Substitutions in a minibinder against an Aureimonas XRE-family regulator

The target is a transcriptional regulator from Aureimonas with an XRE-family helix-turn-helix domain. The sequence used here may cover only one domain of the protein.

Target sequence: MTQPDPTDVHVGRIIRARRMAKGLTLGQLAHGIGVSHQQVHEYEKGANRVSASTLYRMAGVLGITPDAFFHDLSTPMPPPAPPVESRPG

Starting binder, 65 residues: SVPEMPAALSDAEFEEFRGFVDRLRRGAEDGSAPSLRQFPRSSLMVLYEEFSALLREAERIRRAQ

Computed backbone of the complex, before any changes:
Amino acid sequence: MTQPDPTDVHVGRIIRARRMAKGLTLGQLAHGIGVSHQQVHEYEKGANRVSASTLYRMAGVLGITPDAFFHDLSTPMPPPAPPVESRPG
Amino acid sequence: SVPEMPAALSDAEFEEFRGFVDRLRRGAEDGSAPSLRQFPRSSLMVLYEEFSALLREAERIRRAQ
Repeated sequence: MTQPDPTDVHVGRIIRARRMAKGLTLGQLAHGIGVSHQQVHEYEKGANRVSASTLYRMAGVLGITPDAFFHDLSTPMPPPAPPVESRPG
Repeated sequence: SVPEMPAALSDAEFEEFRGFVDRLRRGAEDGSAPSLRQFPRSSLMVLYEEFSALLREAERIRRAQ
């Protein structure tokens, strides 16, 4: 088991925090940047490295600058919003 | 191949991006970017190489407009 890269873990934590603050589901972010839902999940856990081009696209979807992925969070983690997940049964 | 870029950046957005790339360079070279000191210099070097390539492509696209 390879330990995840601390930089990738940090970036993933920021992705998740910003996505949740924006009220986006994993699927909505995934569609916005052109990757699978599972890839976004892995990015948020720091399991896969996010390329600079993908971070740039994420920043656009999230309404932030790419710089934000490399700063400490200045706002509290928002409470979990009710997911608008597309799981029709 | 042309990098996937969002719609053209405003002048202010572009200057912020340039500033970020400069901080990556300084952090990687000598650790003189305090907001980035939590990251290993090897990580900052990789990020600098990748983001500087994006910055050059953004400049090229803006110049062609």

The site is mostly helical. Target Ala52, Leu55, Pro66 and Phe70 form a hydrophobic patch, bordered by target Thr7, His10, Tyr56 and Asp67. The starting binder covers the patch with helices 2 and 3 and the loop between them, while helix 1 rests against target Tyr56. All structures here are computer models, and the effects on binding are predicted from them, not measured. Each variant is built from and compared with the current lead, initially the starting binder.

1. This variant combines p.Arg23Thr and p.Leu54Gln. Binder Arg23, in helix 2, forms a salt bridge with target Asp67, and binder Leu54, in helix 3, rests on target Ala52 and Ser53. Predicted binding is about the same, so the lead stays. The binder shifts: Thr23 has no steady partner, and Gln54 lies against target Ser53 and Tyr56. New helix 2 contacts with target Thr65 and Pro66 may offset the lost salt bridge.

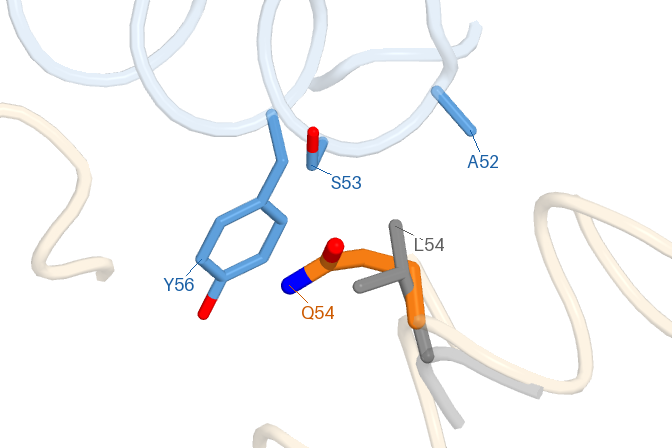
Substitution p.Leu54Gln, with the old side chain in gray, the new one in orange, and target Ala52, Ser53 and Tyr56 in blue. Here and below, any dashes link polar atoms that lie close in one sampled model; the description keeps to bonds found in a majority of the models.

2. The substitutions are p.Gln38Lys in the loop and p.Leu47Tyr in helix 3. Binder Gln38 only grazes target His10, Phe70 and Asp72, while binder Leu47 sits against target Phe70. The variant is predicted to bind more tightly and becomes the current lead. The lysine forms a salt bridge with target Asp72. The tyrosine keeps target Phe70, reaches target Thr7, Arg49 and Leu55, and hydrogen-bonds to target Asp8. Both a complementary charge and a larger, polar-tipped ring plausibly help, but their shares cannot be separated.

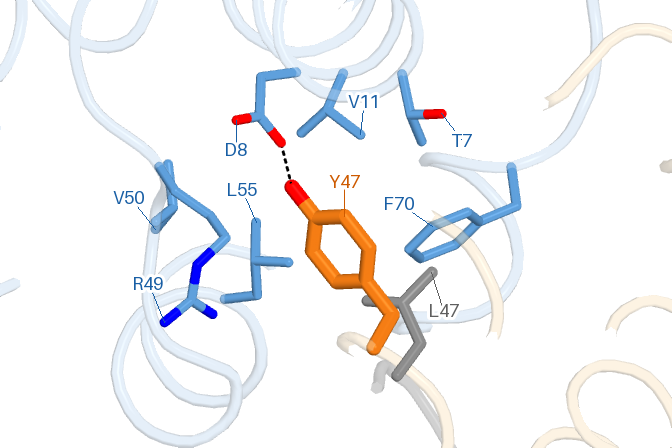
Substitution p.Leu47Tyr among target Thr7, Asp8, Arg49, Leu55 and Phe70.

3. Substitution p.Tyr47Asn replaces the binder side chain that contacts target Thr7, Asp8, Arg49, Leu55 and Phe70. It underperforms the current lead in silico by a wide margin and is dropped. No reliable binding arrangement emerges, so there are no new contacts to read. Asparagine is probably too short and polar to cover target Leu55 and Phe70.

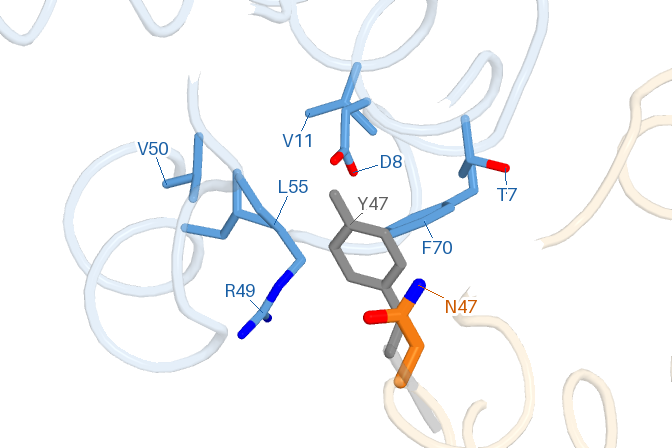
Substitution p.Tyr47Asn, overlaid on the earlier design's pose, with target Thr7, Asp8, Leu55 and Phe70.

4. In helix 3, p.Phe51Met changes a binder residue seated on target Ala52, Leu55, Pro66 and Phe70. This variant is predicted to bind far more weakly, and the phenylalanine stays. Methionine still touches target Ala52 and Leu55 but misses the other two. A flexible chain seems a poor replacement for a flat, rigid ring here, even though both are hydrophobic.

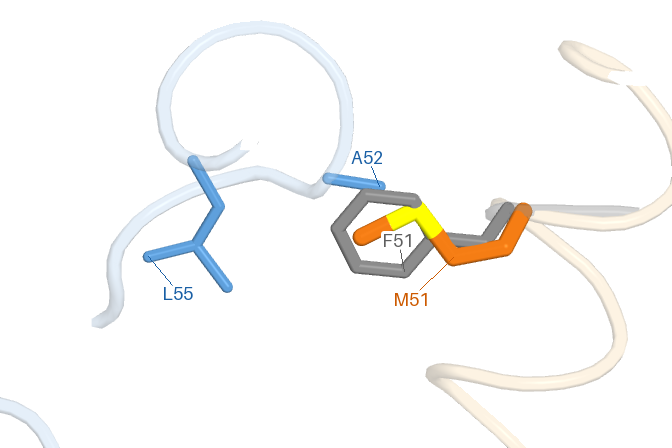
Substitution p.Phe51Met beside target Ala52 and Leu55, with the old binder overlaid on the new pose.

5. Here p.Met5Gln accompanies p.Glu50Lys. Binder Met5, in helix 1, has no stable target contact in the current lead. Binder Glu50, in helix 3, forms a salt bridge with target Arg49 and a hydrogen bond to the backbone of target Ala52. The pair underperforms in silico and is not kept. The glutamine only brushes target Tyr56, and the lysine only brushes target Ala52. Losing both glutamate interactions while placing a positive charge near an arginine is the likely cost, although this variant does not isolate it.

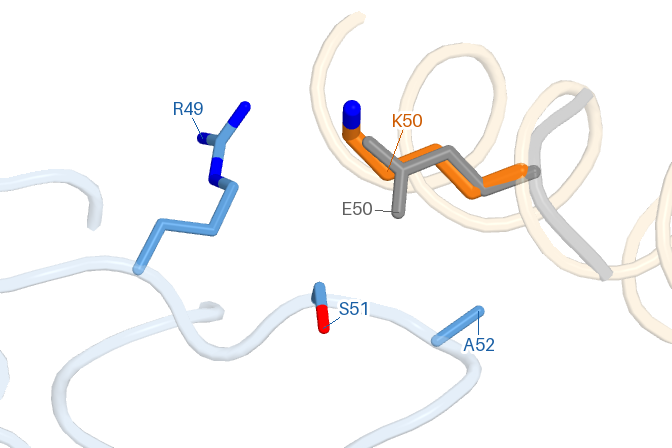
Substitution p.Glu50Lys near target Arg49, Ser51 and Ala52.

6. The loop substitution p.Phe39Ser replaces a binder ring that lies against target Thr7, His10 and Phe70. Binding is predicted to be weaker, and the lead is unchanged. Serine makes only glancing contact with target Pro6 and Thr7. The binder also shifts, losing its Lys38 salt bridge to target Asp72 and its Ser43 packing against target Thr7. The ring therefore seems to hold its neighbours in position as well as cover target surface.

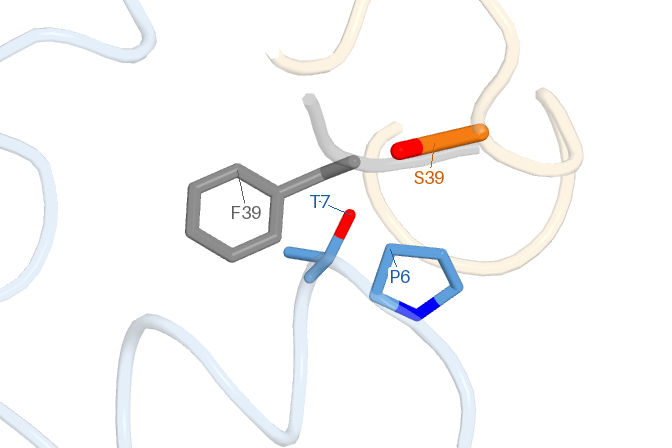
Substitution p.Phe39Ser beside target Pro6 and Thr7, with the old binder overlaid on the new pose.

7. This variant carries p.Phe20Met and p.Phe51Trp. Binder Phe20, in helix 2, touches target Pro66, Asp67 and Phe70, and binder Phe51 touches target Ala52, Leu55, Pro66 and Phe70. The variant is predicted to bind more weakly and is set aside. Both new side chains keep the same partners, and binder Tyr47 gains target Val11, so the contacts do not explain the result. A poorer fit in shape at either position is possible.

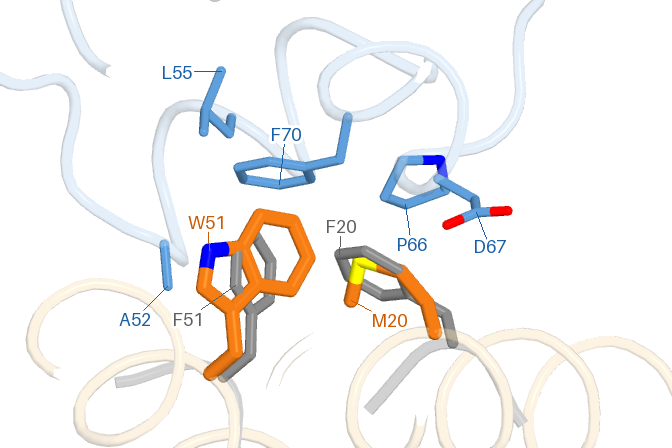
Substitutions p.Phe20Met and p.Phe51Trp with target Ala52, Leu55, Pro66, Asp67 and Phe70.

8. Substitutions p.Arg23Ser and p.Tyr47Glu come together. Binder Arg23 pairs with target Asp67 and hydrogen-bonds to target His71, while binder Tyr47 contacts target Thr7, Asp8, Arg49, Leu55 and Phe70. In silico the variant falls far behind the current lead and is discarded. The model cannot place it on the target with confidence. Glutamate would put a negative charge by the hydrophobic patch and target Asp8, which is probably unfavorable, and losing the arginine may add to the cost.

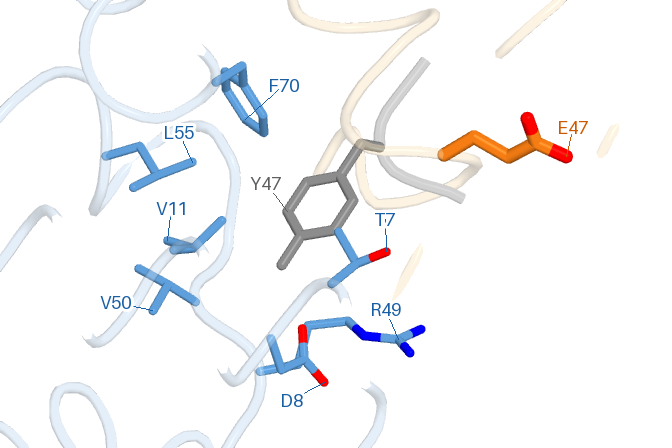
Substitution p.Tyr47Glu with target Thr7, Asp8, Arg49, Leu55 and Phe70.

9. Substitution p.Phe51His alters the binder residue lying on target Ala52, Leu55, Pro66 and Phe70. The variant performs about as well as the current lead in silico and does not replace it. Histidine keeps only target Ala52, and binder Tyr47 loses target Leu55. Meanwhile binder Met5 gains target Tyr56, and binder Phe17 gains target Pro66. Histidine retains less packing than methionine yet fares better, so its own contacts do not account for the outcome. A flat ring close to phenylalanine in size may be what matters, or the gains elsewhere may compensate.

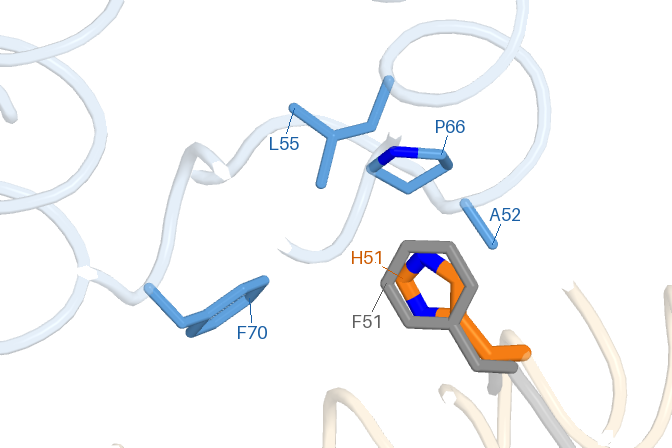
Substitution p.Phe51His with target Ala52, Leu55, Pro66 and Phe70.

10. Substitution p.Met5Gln is made alone, at a helix 1 position where the binder's methionine has no lasting target contact. It outperforms the current lead in silico and is carried forward. Binder Gln5 makes a backbone hydrogen bond to target Tyr56, which may help secure helix 1 at the edge of the site. The result also points to p.Glu50Lys as the harmful half of variant 5.

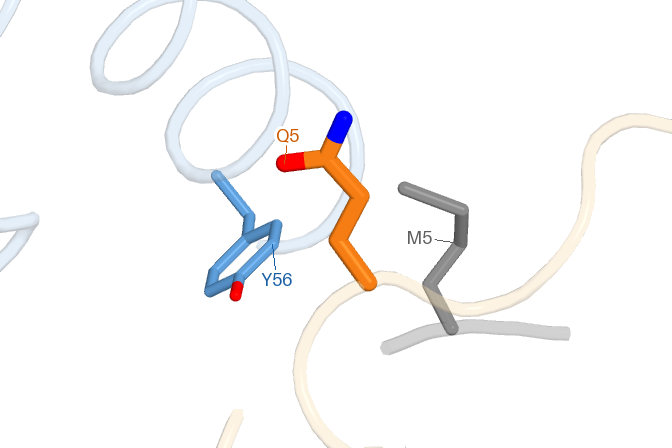
Substitution p.Met5Gln beside target Tyr56, with the old binder overlaid on the new pose.

11. Substitution p.Phe51Met is now made in the updated lead, where binder Phe51 contacts target Ala52, Leu55 and Pro66. Once more, much weaker binding is predicted, and the lead stands. Methionine fails to reach target Pro66, and binder Tyr47 loses a contact with target Ala52. The same result in two backgrounds supports the inference that this position needs a particular shape more than hydrophobicity alone.

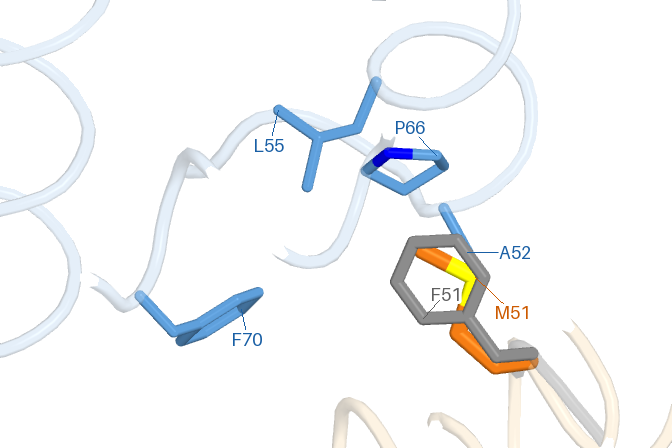
Substitution p.Phe51Met with target Ala52, Leu55, Pro66 and Phe70.

12. This variant pairs p.Lys38Glu with p.Ser43Gly. Binder Lys38 forms a salt bridge with target Asp72, and both rests on and hydrogen-bonds to target His10. Binder Ser43, in helix 3, hydrogen-bonds to target Asp5 and Thr7. The variant underperforms in silico and is not adopted. Glutamate keeps a hydrogen bond to target His10 but sits near the like charge of target Asp72, and glycine scarcely reaches target Thr7. Binder Glu50 also loses its salt bridge with target Arg49. Charge repulsion, the missing hydroxyl and glycine's tendency to loosen helices could all contribute.

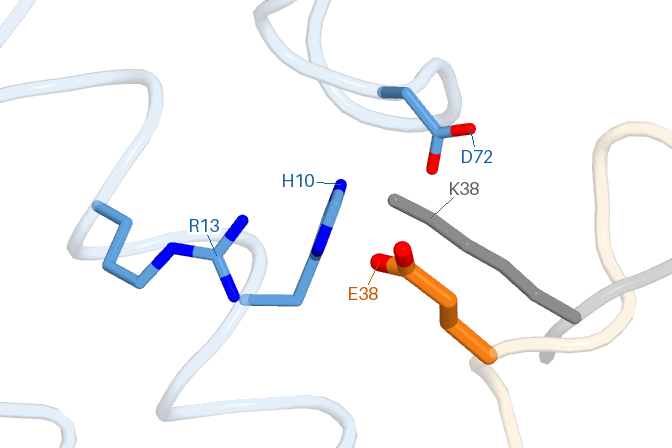
Substitution p.Lys38Glu near target His10, Arg13 and Asp72.

13. The substitutions are p.Glu16Trp and p.Tyr47Trp. Binder Glu16, in helix 2, has no regular target partner. Binder Tyr47 now hydrogen-bonds to the backbone of target Val50 and lies against target Val50, Ala52, Leu55 and Phe70. The variant is predicted to bind far more weakly, so neither is kept. Binder Trp16 gains target Thr65, Asp67 and Ala81. Binder Trp47 keeps target Phe70 but otherwise moves to target Thr7 and Val11, without the hydrogen bond, and the binder's Glu50 salt bridge disappears. The bulkier ring may fit tyrosine's place poorly, though a cost from position 16 cannot be excluded.

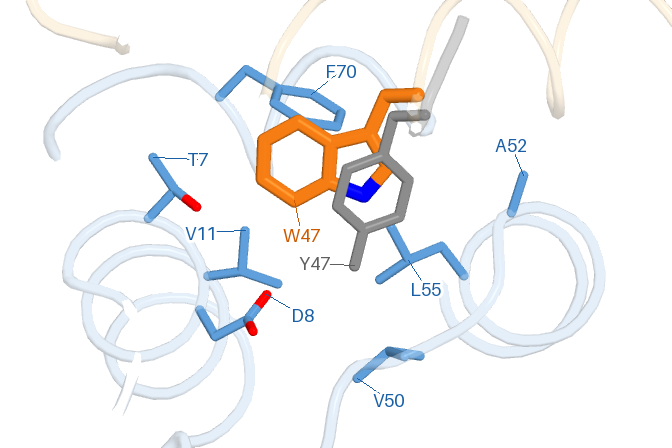
Substitution p.Tyr47Trp among target Thr7, Val11, Val50, Ala52, Leu55 and Phe70.

14. Substitution p.Ser35Ala changes a binder loop residue that skims target Phe70 and His71. Predicted binding is essentially unchanged, and the current lead remains. Alanine lightly touches target Phe70, which suggests that the serine hydroxyl adds little at this peripheral position.

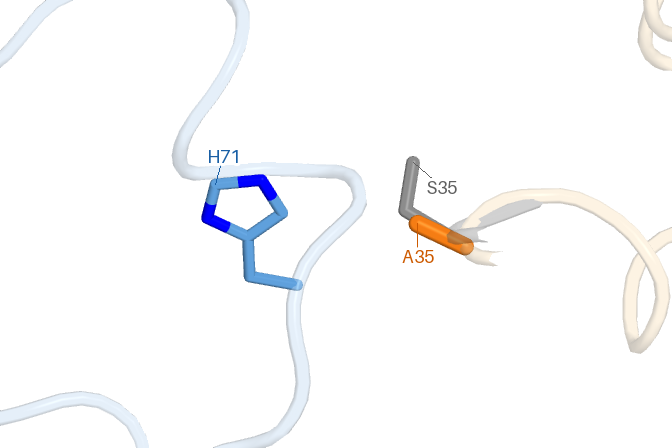
Substitution p.Ser35Ala beside target His71.

15. Here p.Gln5Val is combined with p.Phe17Lys. Both binder residues meet target Tyr56, Gln5 through its backbone hydrogen bond and Phe17 by packing from helix 2. The variant underperforms heavily in silico and is dropped. Valine makes no steady contact, while lysine still lies against target Tyr56. Binder Pro6 loses that tyrosine as binder Phe51 and Leu54 gain it. The lost hydrogen bond, or a charge replacing a ring that may support the binder's fold, could explain the decline.

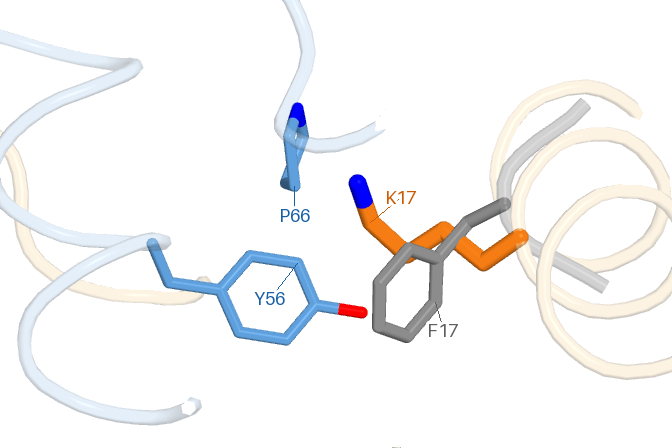
Substitution p.Phe17Lys with target Tyr56 and Pro66.

16. In helix 1, p.Pro6Ile replaces a binder residue resting on target Tyr56. The variant is predicted to bind more tightly and becomes the current lead. Isoleucine keeps that contact, and binder Val2 now settles against target Ser53, Tyr56 and Arg57. Proline restricts the backbone and lacks the amide hydrogen used in helical hydrogen bonds, so replacing it may let the start of helix 1 lie closer to the target.

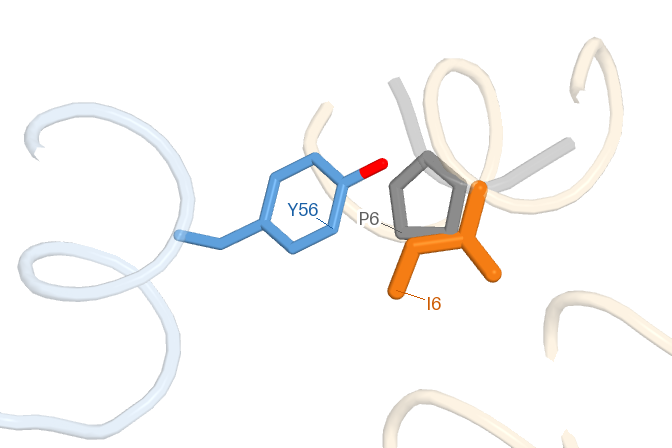
Substitution p.Pro6Ile beside target Tyr56.

The best design overall is variant 16, which carries p.Met5Gln, p.Pro6Ile, p.Gln38Lys and p.Leu47Tyr. It far outperforms the starting binder in silico, and its interface is modelled with confidence.

Final binder: SVPEQIAALSDAEFEEFRGFVDRLRRGAEDGSAPSLRKFPRSSLMVYYEEFSALLREAERIRRAQ

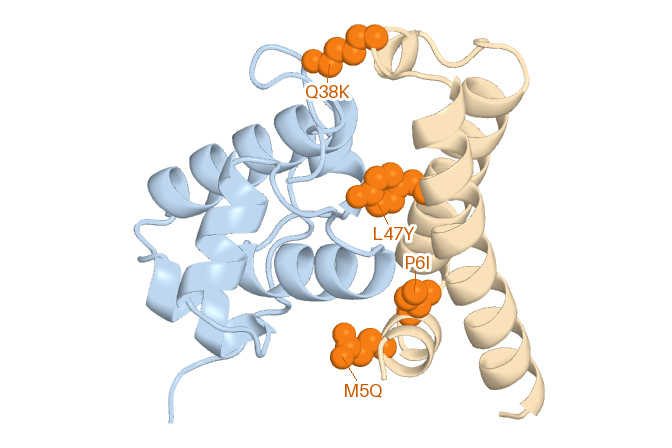
The whole final complex, with the target in pale blue, the binder in pale orange and the side chains that differ from the start as orange spheres.

For this target, the predictions favor well-sized aromatic rings over the hydrophobic patch. Binder position 47 does best with tyrosine, which covers target Leu55 and Phe70 and hydrogen-bonds to the backbone of target Val50. Binder position 51 suits phenylalanine against target Ala52, Leu55 and Pro66, and tolerates histidine. Binder Phe39 appears to anchor the loop on target Thr7, His10 and Phe70. Binder Phe17 and Phe20 also seem worth keeping, although each is replaced only alongside another substitution.

Around the patch, the predictions favor complementary polar groups: binder Lys38 facing target Asp72, binder Glu50 facing target Arg49, and binder Ser43 bonding to target Asp5 and Thr7. The salt bridge from binder Arg23 to target Asp67 may be more dispensable. Near target Tyr56, the preferred helix 1 has Gln5 and Ile6, with its Val2 drawn into contact.

The predictions argue against methionine at binder position 51, asparagine at 47 and serine at 39. With the weaker evidence of paired substitutions, they also disfavor glutamate or tryptophan at 47, tryptophan at 51, lysine at 17, glycine at 43, and charge reversal at 38 or 50.